Scientist: A phenylalanine sits between a proline and an aspartate in a loop of our target, a response regulator receiver domain-containing protein from Sphingobacteriaceae. That loop and the nearby helices form the site.

The target sequence is MKKLIYVLEDDEDIRDILSIFFSDFDLEVKTFEDIKGFKEVMEISIPDLYILDINLPDGSGLDLADCIAAKDSTKNIPILLMSAHMNTQDISDSKFIKGFIQKPFDLYFMKEKVMELLAAS

The starting minibinder, 93 residues long, is MRRLSMEVFFADERASREMKRAVEEVKERDEEYADIDVSWERGDDERPVTLTIESDEDTEENKREIVSLLYRVMQEHRDTQNFPIDKIKFRDD

Co-folded model of the target and the binder:
């Protein structure tokens, strides 16, 4: 049974490449361009991993991560944050954030982190 | 015949130069990628590495082939350098 990844990213081309890329590794990928669309499915379908961009047109991925961690149904699902400008000290206190990807990113190292998180869950 | 280009903007010029060279080397070894052309030119302004495929396949299959080549290069060079992607643009012609 394929692992499911949710990707929240406002850049259409980045959503597109990540969807194409991870599908080659036997992963199911669902992408969202904003927090509103993400929240519409959040209570319906639970992924094996969340990948969240921190800066989104309608809010902060950090605030969304807090929302995910607050719900019993999703609090144990690992969260991987993406950011162009993130101080690791800002997220070091979070127990539910399992990793961080700084933009600009390399696909090989992103894949390695994603697979590590999926194997631990 | 469909033409698809992927413009990849790397974080630095060295990554762009090495990506072009590495793609050319993979193409010499592997006929699977023979239909993908690579271009990059040094200039005063930041310039993308452009991967272009012309084929009868649909757009999504062409995107998959280009992304596969990009990843192949990154995987082969994982121990010596990375290729940090700043931006990507797909162009369907």
């Amino acid at each position: 049974m394929k692992k499911l990844i949710y990707v929240l990213e406002d850049d259409e081309d980045i959503r597109d490449i990540l969807s194409i890329f991870f599908s080659d590794f036997d992963l199911e990928v669902k992408t969202f361009e904003d927090i509103k669309g993400f929240k519409e499915v959040m209570e319906i379908s639970i992924p094996d991993l969340y990948i969240l961009d921190i800066n989104l047109p309608d809010g902060s991925g950090l605030d969304l991560a807090d929302c995910i961690a607050a719900k019993d149904s999703t609090k144990n699902i690992p969260i991987l944050l993406m950011s162009a400008h993130m101080n690791t000290q800002d997220i070091s206190d979070s127990k539910f954030i399992k990793g961080f990807i700084q933009k600009p990113f390399d696909l090989y190292f992103m894949k390695e982190k994603v697979m590590e998180l999926l194997a631990a869950s | 015949m469909r033409r698809l280009s992927m413009e990849v903007f790397f974080a630095d010029e060295r990554a762009s130069r090495e990506m072009k060279r590495a793609v050319e080397e993979v193409k010499e070894r592997d006929e699977e990628y023979a239909d993908i052309d690579v271009s990059w030119e040094r200039g005063d302004d930041e310039r993308p590495v452009t991967l272009t495929i012309e084929s009868d396949e649909d757009t999504e299959e062409n995107k998959r082939e280009i992304v596969s080549l990009l990843y192949r290069v990154m995987q082969e060079h994982r121990d010596t350098q990375n290729f940090p992607i700043d931006k990507i643009k797909f162009r369907d012609d």

What are our comparisons based on?

Colleague: Every structure and every judgment about binding is computed, with nothing measured. Each mutant is built on the incumbent, the best design so far, and compared with it.

Scientist: Take M74F. The binder's M74, in helix 2, rests against target L107.

Colleague: Predicted affinity decreases sharply. The ring keeps L107 and reaches target D106, but binder N82 loses target F109. A rigid ring may fit poorly where methionine can bend.

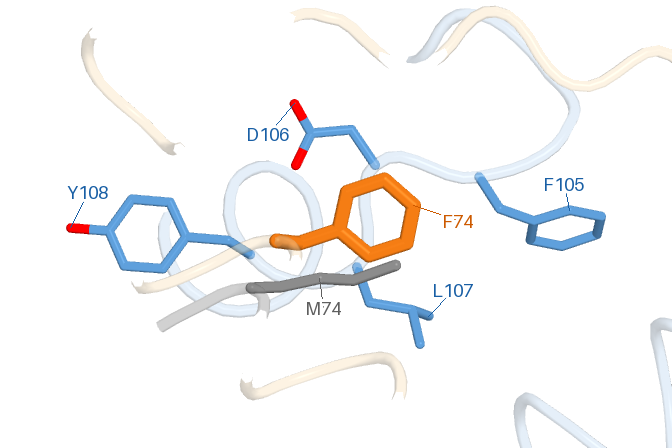
M74F near F105, D106, L107 and Y108, with the old side chain gray, the new one orange and target residues blue. The close-ups each come from a single predicted structure, whose polar contacts are dashed; some don't hold up in repeat predictions, and the text doesn't count them.

Scientist: What about K89M, on strand 4? The lysine only grazes target D13.

Colleague: Predicted affinity is essentially unchanged, so the incumbent stays. Methionine is just as distant from D13, suggesting that the charge here contributes little.

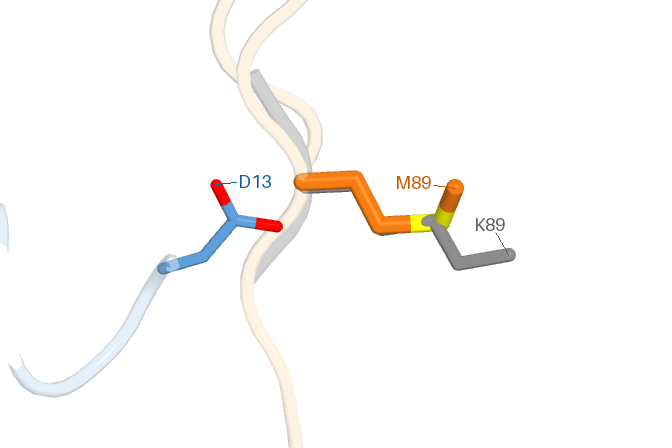
K89M beside target D13.

Scientist: And I85W? This loop isoleucine contacts target L107 and forms a backbone-to-backbone hydrogen bond with target F105.

Colleague: That is computed to be highly unfavorable. Tryptophan lies against F105 and D106, but the hydrogen bond and the L107 contact disappear. Its bulk probably pushes the two backbones out of alignment.

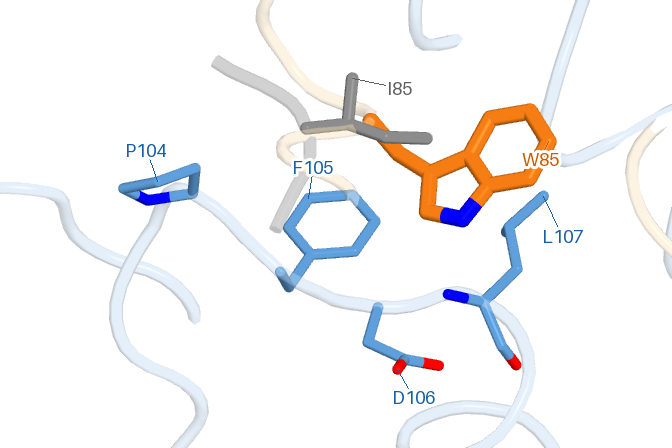
I85W with target P104, F105, D106 and L107.

Scientist: How does D86Y fare? The aspartate, on strand 4, just brushes target P104.

Colleague: The mutant is expected to be a weaker binder. Tyrosine hardly reaches P104 either, and some contacts form elsewhere, so the contacts don't explain the decline.

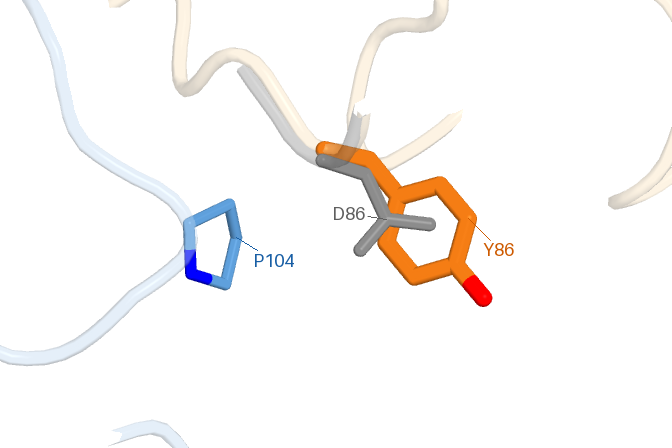
D86Y next to target P104.

Scientist: F83L changes a loop residue whose backbone hydrogen-bonds to target D106. What happens?

Colleague: The predicted effect is strongly negative. Leucine makes no lasting target contact, binder A11 and P84 lose target P104, and binder N82 loses target F109. The phenyl ring may hold the loop in the shape that presents its backbone.

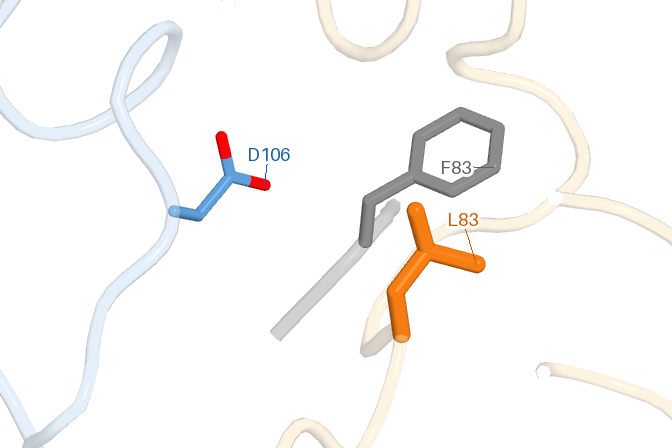
F83L and target D106.

Scientist: Y71F removes a hydroxyl from helix 2, where the tyrosine meets target F21, F25 and Y108.

Colleague: It is expected to reduce affinity. The ring keeps F21 but trades F25 and Y108 for target I17, I20 and L107, while binder R64 loses its salt bridge to target D24. The hydroxyl may help orient the ring toward the aromatic cluster.

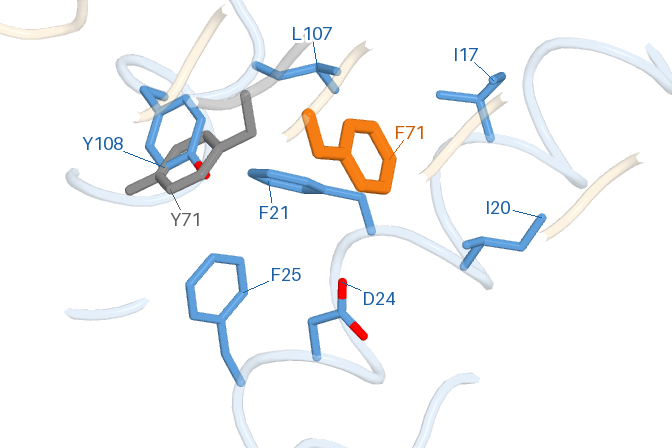
Y71F among target I17, I20, F21, F25, L107 and Y108.

Scientist: What of M6R, on strand 1? The methionine is at the edge of contact with target I17.

Colleague: Here predicted affinity decreases greatly. Arginine only skims target I17 and I20, and binder A11 loses target P104. Placing a charge beside isoleucines, with no partner to offset it, is probably costly.

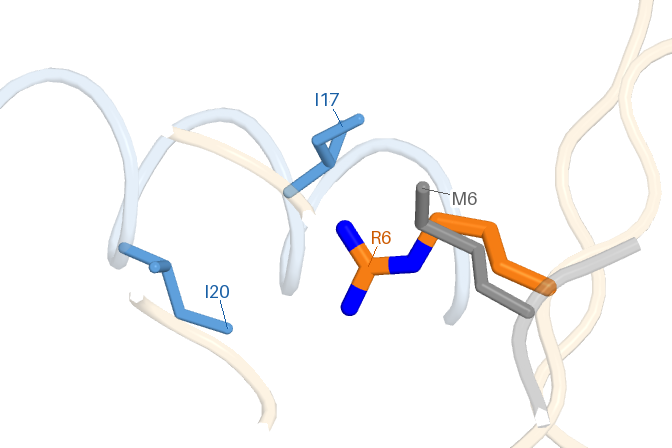
M6R near target I17 and I20.

Scientist: Consider R64M+F83K. R64, in helix 2, touches target I20 and forms a salt bridge with target D24, while F83 has its backbone bond to target D106.

Colleague: The pair is computed to be very unfavorable, and the binder docks differently. M64 meets target F21, D24, F25 and Y108, while K83 forms salt bridges with target E12 and D13. Losing both original polar links may free the binder to move, though the replacements' effects can't be separated.

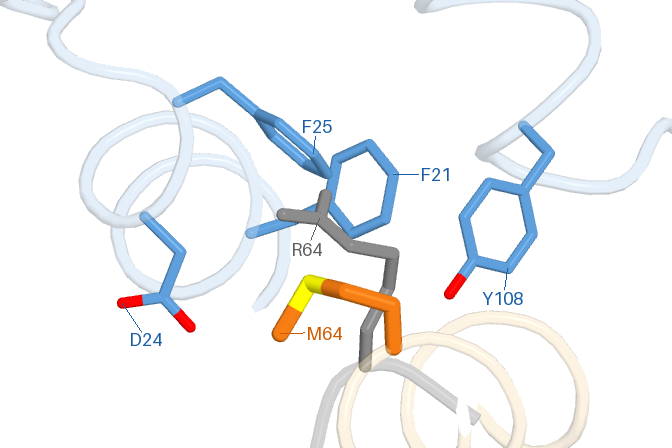
R64M with target F21, D24, F25 and Y108, the old binder overlaid on the new pose.

Scientist: And Y71W+I88Y? Y71 lies against target F21, F25 and Y108, and I88, on strand 4, against target I17.

Colleague: Together they are expected to reduce affinity. Tryptophan keeps those partners and adds target L107 and K111. Y88 hydrogen-bonds to the backbone of target D13 and I17, but binder A11 loses target P104. Two larger side chains may strain the fit despite the added contacts.

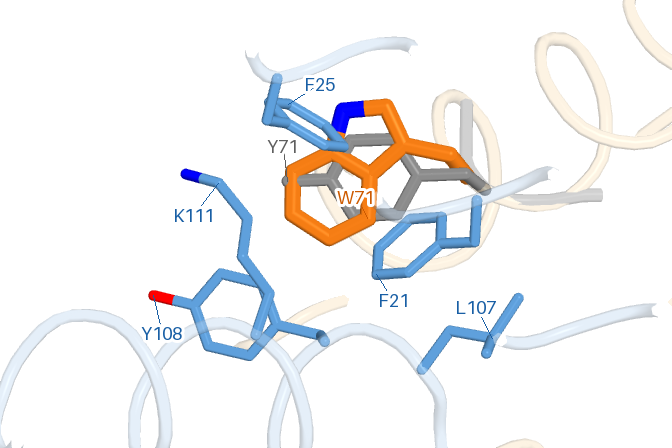
Y71W with target F21, F25, L107, Y108 and K111.

Scientist: M74R puts a charge in place of the methionine against target L107. What follows?

Colleague: A large negative effect is predicted. Arginine forms a salt bridge with target D106 and touches Y108, but leaves L107. Binder F83 loses its bond to D106, and binder N82 loses target F109. As with phenylalanine, the replacement seems to disturb the neighboring loop.

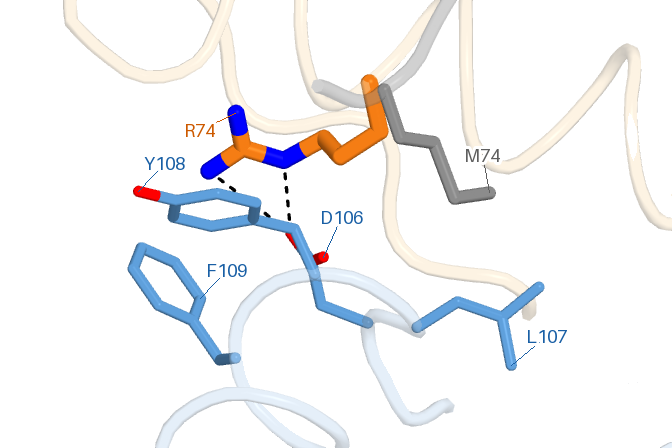
M74R beside target D106, L107, Y108 and F109.

Scientist: What about V67I? This helix 2 valine sits against target I17, I20 and F21.

Colleague: Predicted affinity increases, and this mutant becomes the incumbent. Isoleucine keeps the same partners, and binder I88 now reaches target D13. The extra carbon probably fills the hydrophobic patch more snugly.

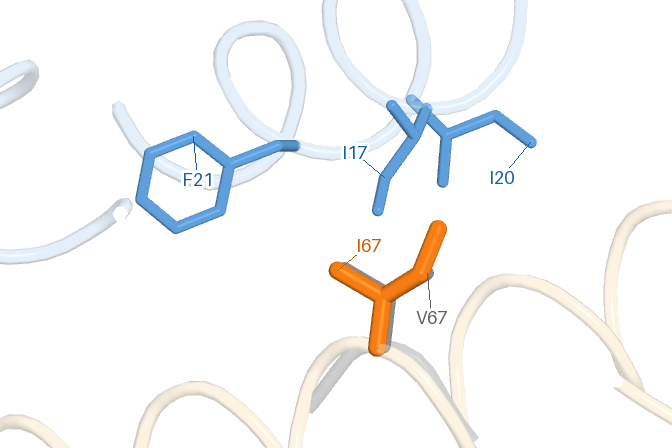
V67I against target I17, I20 and F21.

Scientist: Then K63Q+Y71W. K63, in helix 2, touches target I20 and forms a salt bridge with target D16. In this incumbent, Y71 contacts the aromatic cluster and also hydrogen-bonds to target K111.

Colleague: This is expected to be a much weaker binder. Glutamine keeps I20 but loses the salt bridge. Tryptophan keeps F21 and F25 and gains target L107, giving up Y108 and K111. Either lost polar link could matter.

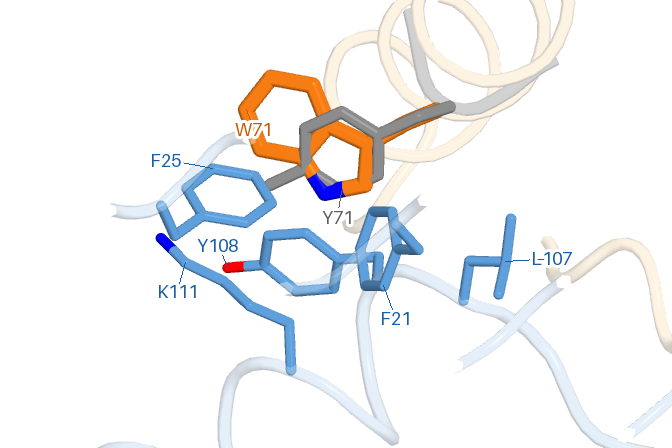
Y71W near target F21, F25, L107, Y108 and K111.

Scientist: How about R78V+F83H, both in the loop? R78 leans on target Y108, and F83 bonds to target D106 through its backbone.

Colleague: The combination is computed to be strongly unfavorable. Valine scarcely reaches Y108, histidine has no stable contact, and binder N82 loses D106. Either replacement may be responsible, but leucine, lysine and histidine at 83 all come with loss of that backbone bond.

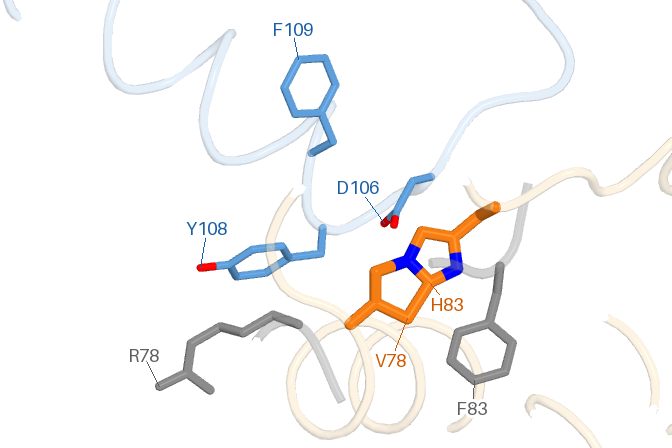
R78V+F83H with target D106, Y108 and F109.

Scientist: Y71N swaps the tyrosine touching target F21, F25, Y108 and K111 for a small polar residue.

Colleague: Predicted affinity decreases steeply. Asparagine retains only F21. It seems too short to span the cluster or reach K111, so polarity alone is apparently no substitute for tyrosine's shape.

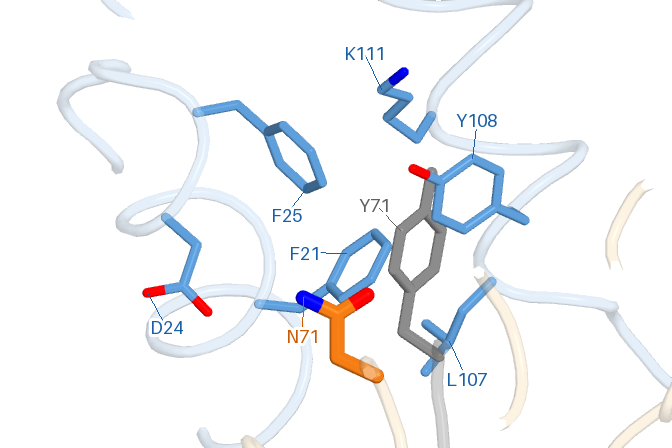
Y71N amid target F21, F25, L107, Y108 and K111.

Scientist: What does P84G+I88A do? The loop proline contacts target P104, and I88 contacts target D13 and I17.

Colleague: It is expected to enhance affinity, and it becomes the incumbent, with V67I retained. Both new residues make only faint contact. However, binder M6 now meets target I17, binder Y71 meets target L107, and binder D86 meets target P104. Less bulk or a more flexible loop may let these neighbors settle closer, though neither replacement can be credited alone.

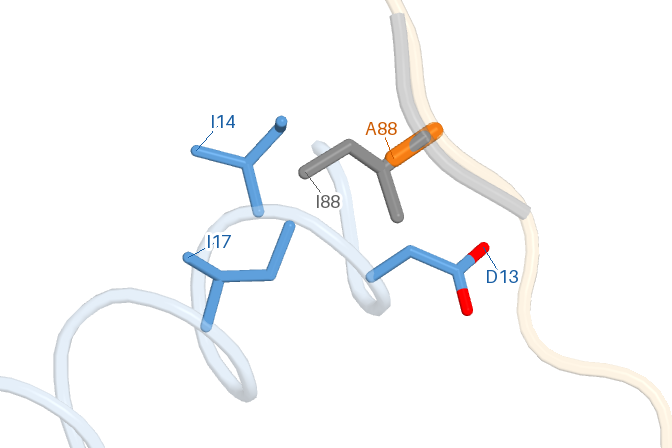
I88A near target D13, I14 and I17.

Scientist: And A88V+F90H, on strand 4? A88 lightly brushes target D11, D13, I14 and I17. F90 lies against D13 and I17, with a backbone hydrogen bond to D13.

Colleague: The predicted effect is about neutral, so the incumbent stands. Valine contacts D13 and I17, while histidine hydrogen-bonds to D13 but leaves I17. Gains and losses may cancel.

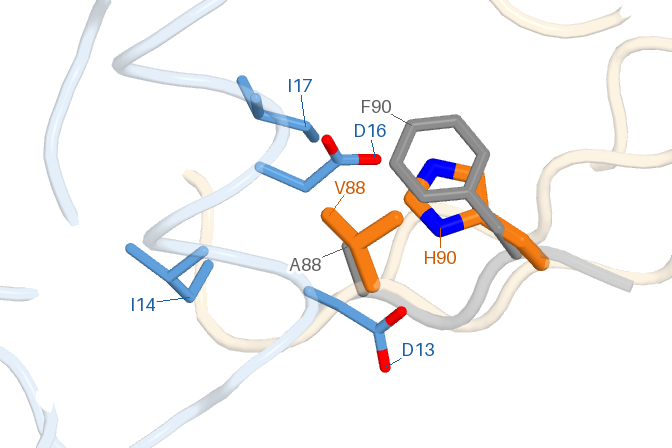
A88V+F90H with target D13, I14, D16 and I17.

Scientist: What about I67A, shortening the side chain against target I17, I20 and F21?

Colleague: That is expected to reduce affinity severely. Alanine only grazes I20. Binder R64 loses its salt bridge to target D24, and binder F90 its backbone bond to target D13. An underfilled patch probably loosens the surrounding interface, consistent with isoleucine's advantage over valine.

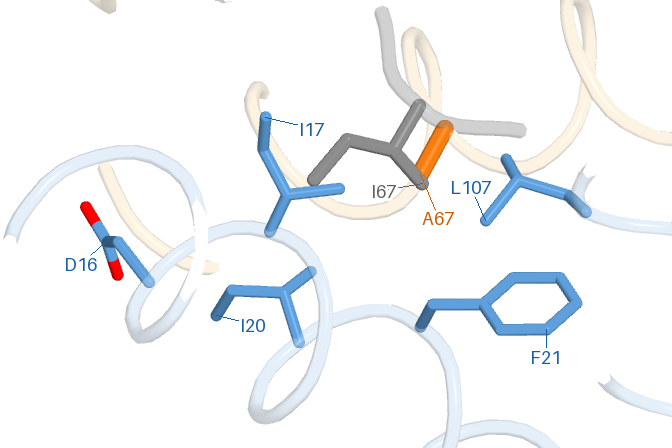
I67A facing target I17, I20 and F21.

Scientist: Which design comes out best overall?

Colleague: The one carrying V67I+P84G+I88A. It is expected to be a far stronger binder than the start, and its interface is predicted with confidence.

Its sequence is MRRLSMEVFFADERASREMKRAVEEVKERDEEYADIDVSWERGDDERPVTLTIESDEDTEENKREIISLLYRVMQEHRDTQNFGIDKAKFRDD

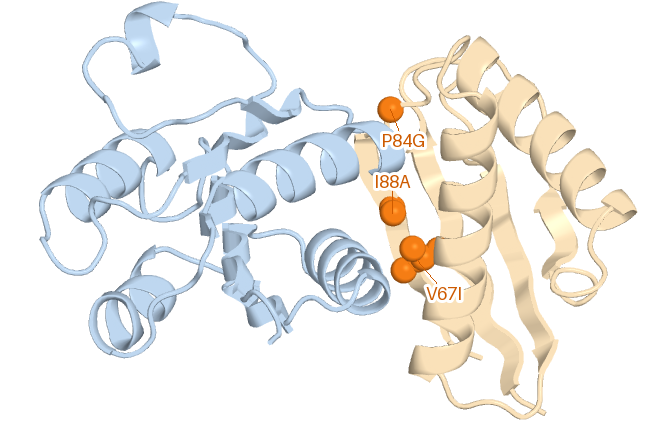
The final complex, with the target pale blue, the binder pale orange and side chains that differ from the start as orange spheres.

Scientist: So what does this target want from a binder?

Colleague: The predictions favor a closely fitted hydrophobic center on binder helix 2. That means isoleucine at 67 against target I17, I20 and F21, tyrosine at 71 spanning the aromatic cluster and bonding to target K111, and flexible methionine at 74 against target L107. Binder K63 and R64 complement target D16 and D24, and binder R78 covers target Y108, although none of these three is changed in isolation.

In the binder's loop, they favor F83 and I85, whose backbones bond to target D106 and F105. Small residues at binder 84 and 88 are favored as a pair, while 89 tolerates methionine.

They argue against large rings at binder 74, 85 and 86, arginine at 6 or 74, and short side chains at 67 or 71. Here, a new salt bridge or extra contact is no guarantee of higher predicted affinity, especially when it comes at the cost of the loop's backbone hydrogen bonds.